Mutating a nanobody against an integron gene cassette protein

The target was a bacterial integron gene cassette protein, or possibly one domain of it: MLRKGPYLKKEWCIQVLENALRSEPQEGNRYRFWGPIVELEGRILRVITLEDKVTIHNAFPDRGFKP

The starting nanobody, numbered sequentially along its chain, was: DVQLVESGGGLVQAGGSLRVSCAASGRTLSLFLIGWFRQAPGKEREFVAAIRWSSGSTYYADSVKGRFTISRDSAKNTVYLQMNSLKPEDTAVYYCAADVPIDDSVSPDPDDWLYWGQGTQVTVSS

This is the structural model for those sequences.
Amino acid sequence: MLRKGPYLKKEWCIQVLENALRSEPQEGNRYRFWGPIVELEGRILRVITLEDKVTIHNAFPDRGFKP
Amino acid sequence: DVQLVESGGGLVQAGGSLRVSCAASGRTLSLFLIGWFRQAPGKEREFVAAIRWSSGSTYYADSVKGRFTISRDSAKNTVYLQMNSLKPEDTAVYYCAADVPIDDSVSPDPDDWLYWGQGTQVTVSS
Repeated sequence: MLRKGPYLKKEWCIQVLENALRSEPQEGNRYRFWGPIVELEGRILRVITLEDKVTIHNAFPDRGFKP
Repeated sequence: DVQLVESGGGLVQAGGSLRVSCAASGRTLSLFLIGWFRQAPGKEREFVAAIRWSSGSTYYADSVKGRFTISRDSAKNTVYLQMNSLKPEDTAVYYCAADVPIDDSVSPDPDDWLYWGQGTQVTVSS
């Protein structure tokens, strides 16, 4: 489920899906995408989608990401 | 950003039909949920219908089920709302809106939707 805090905006998920540095399948017919967020000075967000690669399932910061 | 422009509003007699259109522009339309809200004078905006651009899956408020049909035309980047069996209580400004699709849910709360058109007036006379 997408986080509801004031620090994570739904529109940032779109940025990630459009500008992903990396993407790969994961369990449950899901996909995960990593991308930088301009408003967070390039911090990386991990976005998880359903199998269609567009419907958002979850998103959170990923400080351990390495390209 | 998604830019949304509604058209096709007008005056129609009760029992009639009207189709309103929402031309969408901007990149990555397949990443969005596109929908319609309406606002009658003195009332809050209310959800009418939505379509997932990617799959074509549709969602309707109970008050319009069976009378209204939402659809999309990918070649024209346009979403349509076909309104049949119109009633005077359908009189409202109809707004096109866009949001991020999250799981199977579609929020009826207009404050959850990210992008909005300027609206098109639909008036149903008795």

All structures and binding outcomes here are computed predictions, with no affinity measurements behind them.

The first trial changed the nanobody's Ser105 to Arg, Pro108 to Arg and Asp109 to Asn, all in CDR3. Predicted affinity was higher, and this became the baseline. None of the original residues touched the target steadily, and only Arg105 came close afterwards, beside the like-charged target Lys10. Elsewhere, binder Ser54 gained a hydrogen bond to target Asp52, but the contacts offered no clear explanation.

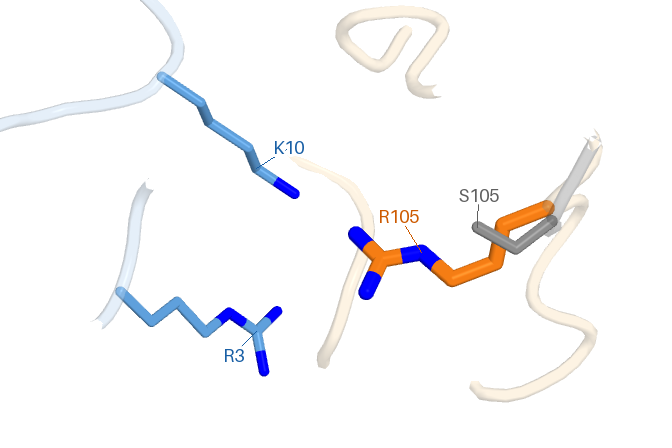
Ser105 to Arg near target Arg3 and Lys10, with the old side chain gray, the new one orange and target residues blue. Only one of the repeated predictions is pictured each time, with dashes for its possible hydrogen bonds; the text counts only contacts that most of the models share.

Trial 2 combined Arg52 to Trp in CDR2 with Asp99 to Phe and Asp103 to Ser in CDR3. The modelled interaction got much weaker, with no reliable bound arrangement. In the baseline, Asp99 formed a salt bridge with target Lys10, Asp103 hydrogen-bonded to target Ile56 and His57, and Arg52 grazed target Thr55. Removing either acid could have been costly.

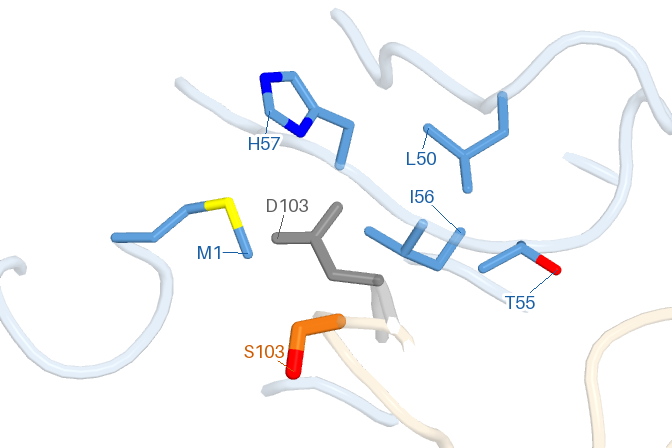
Asp103 to Ser, overlaid on the earlier pose, near target Thr55, Ile56 and His57.

Trial 3 changed Leu31 to His in CDR1, along with Val100 to Leu and Asp112 to Tyr in CDR3. The set was predicted to be very harmful. His31 gained a hydrogen bond to the backbone of target Val54, but Leu100 lost valine's contact with target Ile56, and Tyr112 lost the backbone hydrogen bond to target Lys10. Binder Phe32 also left target Ile14, suggesting a disturbed hydrophobic fit.

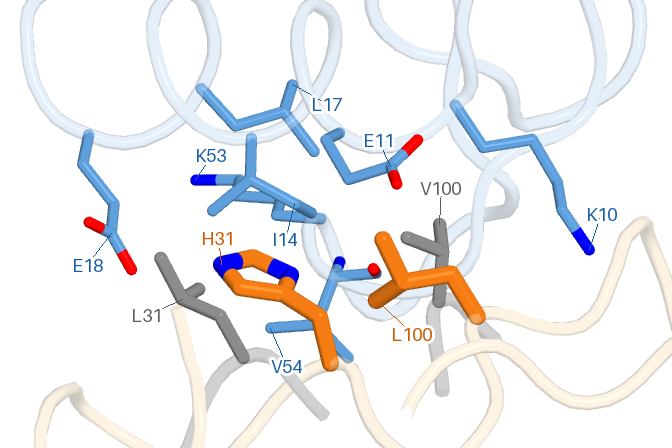
Leu31 to His and Val100 to Leu, with target Lys10, Ile14, Leu17 and Val54.

In trial 4, Ser30 to Leu in CDR1 gave lower predicted affinity. Leucine rested against target Val54, which serine had only brushed. However, binder Leu31 lost contact with target Glu18, and binder Val100 with target Lys10. The added hydrophobic contact may have come at its neighbors' expense.

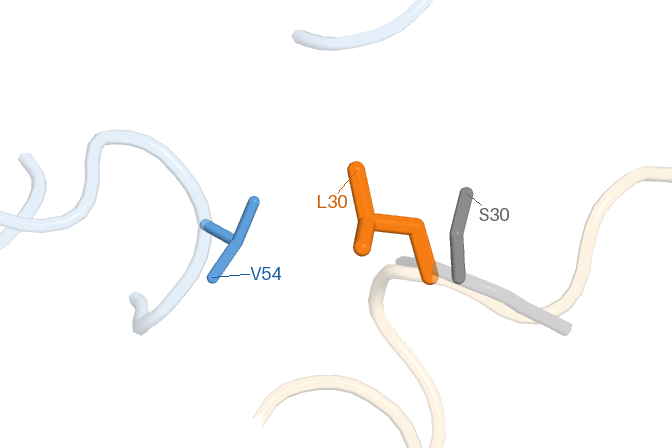
Ser30 to Leu beside target Val54.

Trial 5 tested Ile102 to Trp in CDR3, which was expected to reduce affinity sharply. Isoleucine had lain against target Lys10, while tryptophan also reached target Arg3, Lys4, Cys13 and Ile56. Meanwhile, binder Asp103 stopped nestling against target His57. The bulky ring probably shifted the loop, so touching more residues did not mean fitting better.

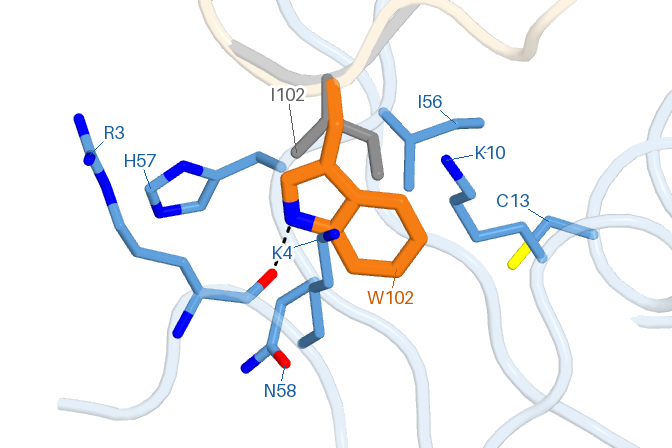
Ile102 to Trp among target Arg3, Lys4, Lys10, Cys13 and Ile56.

Leu33 to Ile in CDR1, Arg52 to Thr and the reversion of Arg105 to Ser made up trial 6. The modelled interaction got weaker. Position 33 stayed out of contact, Thr52 lost arginine's light touch on target Thr55, and Ser105 no longer approached target Lys10. Relieving that apparent repulsion brought no net benefit in this combination.

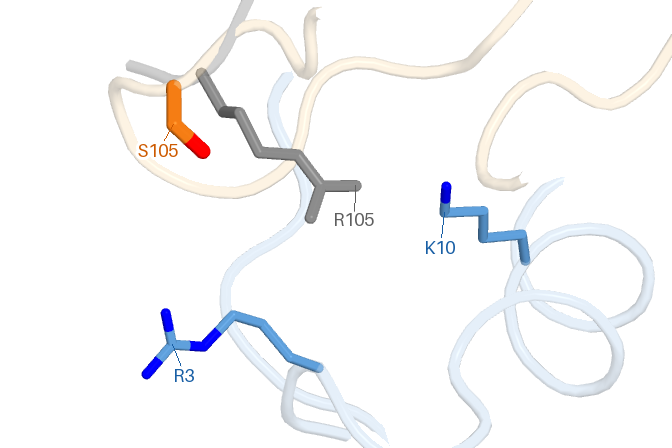
Arg105 to Ser near target Arg3 and Lys10.

Trial 7 joined Arg52 to Thr and Ser54 to Asn in CDR2 with Asp103 to Gly. Together they were predicted to be harmful. Thr52 again made no lasting contact, and Asn54 lacked serine's hydrogen bond to target Asp52. Gly103 kept the backbone bond to target Ile56, which needs no side chain, but lost hold of target His57.

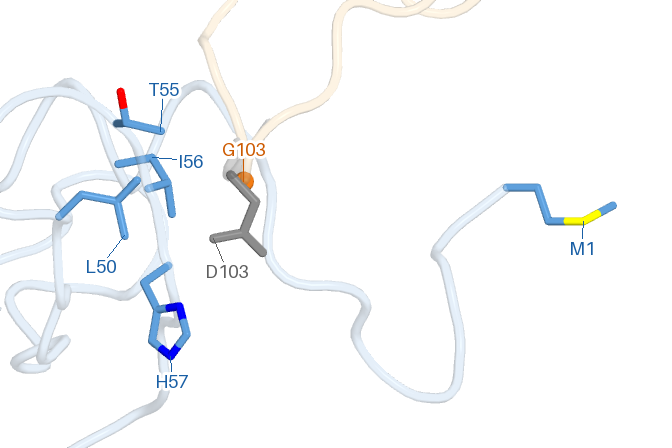
Asp103 to Gly beside target Ile56 and His57.

With Arg52 to Gly, Ile102 to Asn and Asp103 to Asn in trial 8, predicted affinity was far lower. The nanobody could not be placed on the target with confidence, so the new contacts were unknown. Losing hydrophobic Ile102 beside target Lys10 while neutralizing Asp103 beside target His57 may have loosened CDR3.

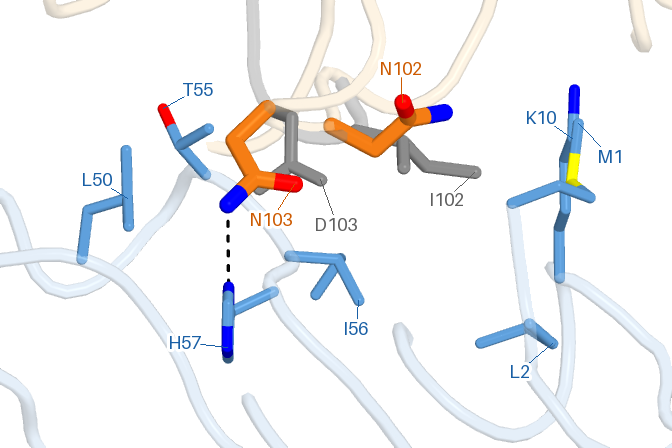
Ile102 to Asn and Asp103 to Asn, with target Lys10, Ile56 and His57.

Trial 9 changed only Arg105 to Lys and was expected to reduce affinity. Unlike arginine, lysine did not stay near target Lys10, and the bond between binder Ser54 and target Asp52 disappeared. Both side chains are positive, so charge alone seemed not to explain the preference for arginine.

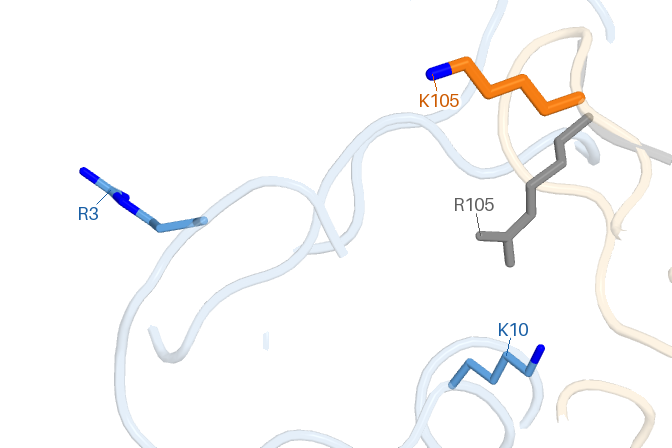
Arg105 to Lys near target Arg3 and Lys10.

Trial 10 paired Arg27 to His in CDR1 with Ile102 to Phe, and the modelled interaction got weaker. His27 replaced a salt bridge to target Glu18 with a hydrogen bond and also met target Ile14. Phe102 spread beyond target Lys10 to Met1, Leu2 and Ile56. The lost charge or the larger ring could have been responsible.

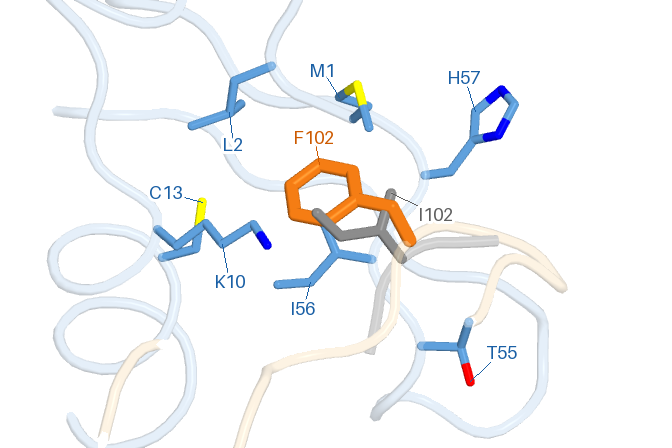
Ile102 to Phe among target Met1, Leu2, Lys10 and Ile56.

Trial 11 introduced Tyr115 to Arg in CDR3. It was expected to enhance affinity and became the baseline. Tyrosine had scarcely reached Glu11 on the target's helix, whereas arginine formed a salt bridge with it, the likeliest source of the gain. Binder Asp1 also engaged target Ile14 and Glu18, while binder Arg27 traded its Glu18 salt bridge for a bond to that residue's backbone. The hydrogen bond to target Asp52 vanished, so it was evidently dispensable.

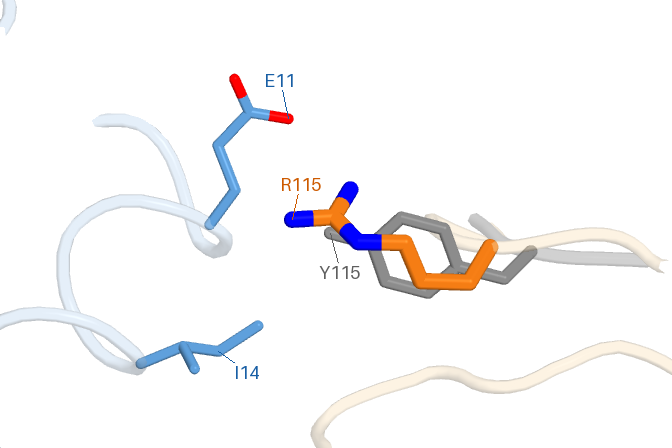
Tyr115 to Arg beside target Glu11 and Ile14.

Asp104 to Gly and Asp112 to Leu, both in CDR3, followed in trial 12. The pair was predicted to be helpful and was carried forward as the baseline. Gly104 skimmed target Thr55, where aspartate had made no steady contact, and Leu112 preserved the backbone bond to target Lys10. Binder Ile102 now reached target Leu8, and binder Asp103 formed a salt bridge with target Lys4. Glycine's flexibility may have let the loop settle, although neither mutation was tested alone.

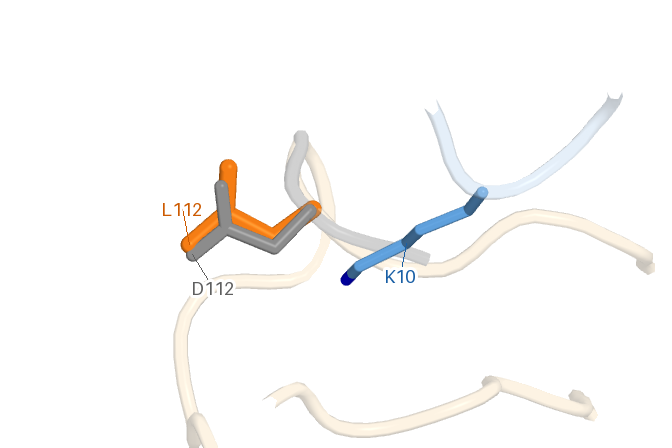
Asp112 to Leu beside target Lys10.

Trial 13 combined Ser30 to Asn with Asp103 to Asn, and predicted affinity was lower. Asn30 sat more closely against target Val54, while binder Leu31 lost target Glu18, as it had with Leu30. Asn103 still hydrogen-bonded to target Ile56 and His57, but its neutral amide could not keep the salt bridge to target Lys4.

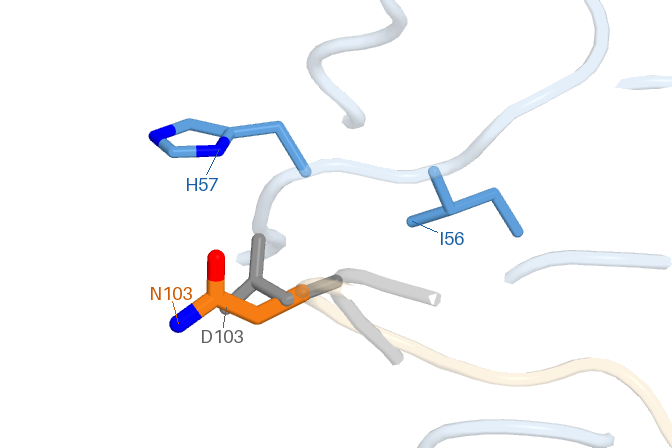
Asp103 to Asn near target Ile56 and His57, with the old binder overlaid on the new pose.

In trial 14, Arg27 to Ser and Ile102 to His made the modelled interaction much weaker. Ser27 hydrogen-bonded to target Glu18 but lost arginine's bond to target Asn19. His102 contacted target His57, abandoning isoleucine's seat among target Lys4, Leu8, Lys10 and Ile56, and the salt bridge from binder Asp103 disappeared. A polar ring plausibly suited that seat poorly.

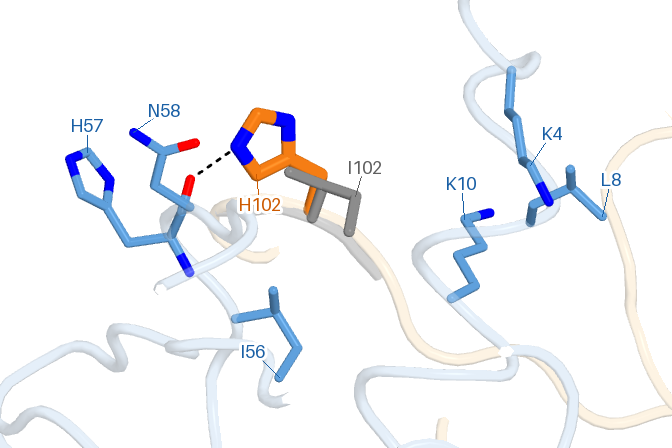
Ile102 to His, with target Lys4, Leu8, Lys10, Ile56 and His57.

Trial 15 changed Arg27 to Ile, Asp99 to Gly and Asp103 to Val. The combination was expected to reduce affinity greatly, and no dependable complex emerged. These side chains could supply neither the salt bridges to target Lys10 and Lys4 nor the hydrogen bonds that Arg27 had made around target Glu18 and Asn19.

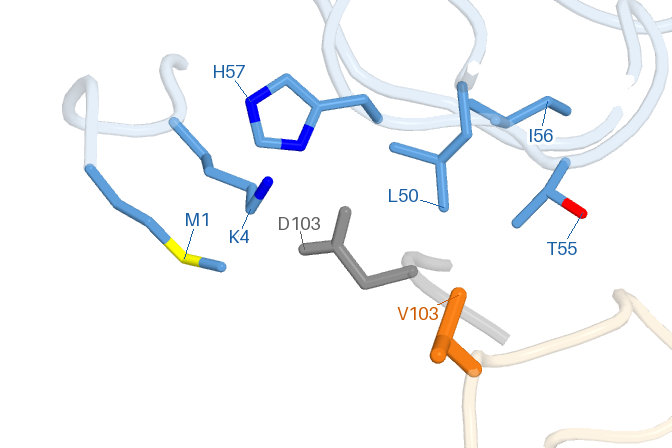
Asp103 to Val, overlaid on the earlier pose, near target Lys4, Ile56 and His57.

Trial 16 brought together Ile34 to Met in CDR1, Asp103 to Gly and the reversion of Leu112 to Asp. Predicted affinity was much lower. Position 34 stayed off the target, and Asp112 retained the backbone bond to target Lys10. Gly103 lost target Lys4 and His57, and binder Ile102 left target Leu8, undoing contacts gained in trial 12.

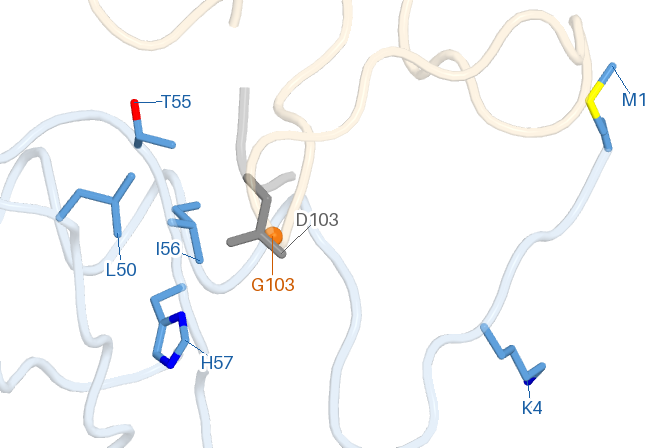
Asp103 to Gly near target Lys4, Ile56 and His57.

The best design came from trial 12, with far higher predicted affinity than the start and a confidently modelled interface. It carried Asp104 to Gly, Ser105 to Arg, Pro108 to Arg, Asp109 to Asn, Asp112 to Leu and Tyr115 to Arg: DVQLVESGGGLVQAGGSLRVSCAASGRTLSLFLIGWFRQAPGKEREFVAAIRWSSGSTYYADSVKGRFTISRDSAKNTVYLQMNSLKPEDTAVYYCAADVPIDGRVSRNPDLWLRWGQGTQVTVSS

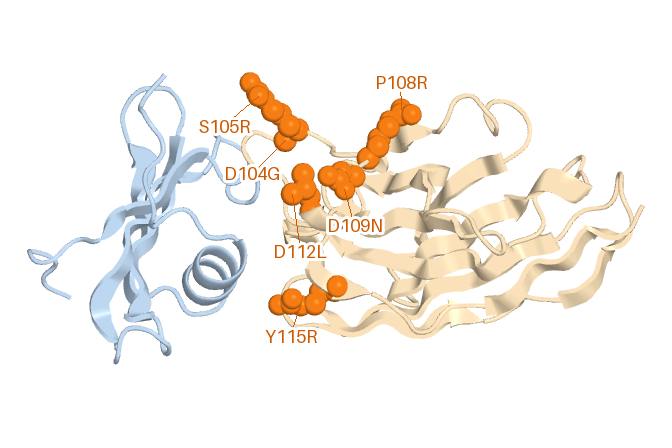
The whole final complex, with the target pale blue, the binder pale orange and the mutated side chains as orange spheres.

The predictions favor a binder whose CDR3 complements the target's charges, with Asp99 facing target Lys10, Asp103 facing target Lys4 and His57, and Arg115 facing target Glu11. Every variant lacking Asp103 fared worse, though each carried other mutations too. Backbone bonds from binder positions 103 and 112 to target Ile56 and Lys10, respectively, complete this polar grip.

They also favor compact hydrophobic side chains at binder Val100 and Ile102, against target Leu8, Ile14 and Ile56. In CDR1, Leu31 and Phe32 cover target Ile14, Leu17 and Val54, while Arg27 and Thr28 offer hydrogen bonds around target Glu18. Arginine is preferred to lysine at binder position 105, for unclear reasons. The modelled results argue against aromatic or polar replacements for Ile102, larger side chains at position 30 and removal of the salt-bridging aspartates.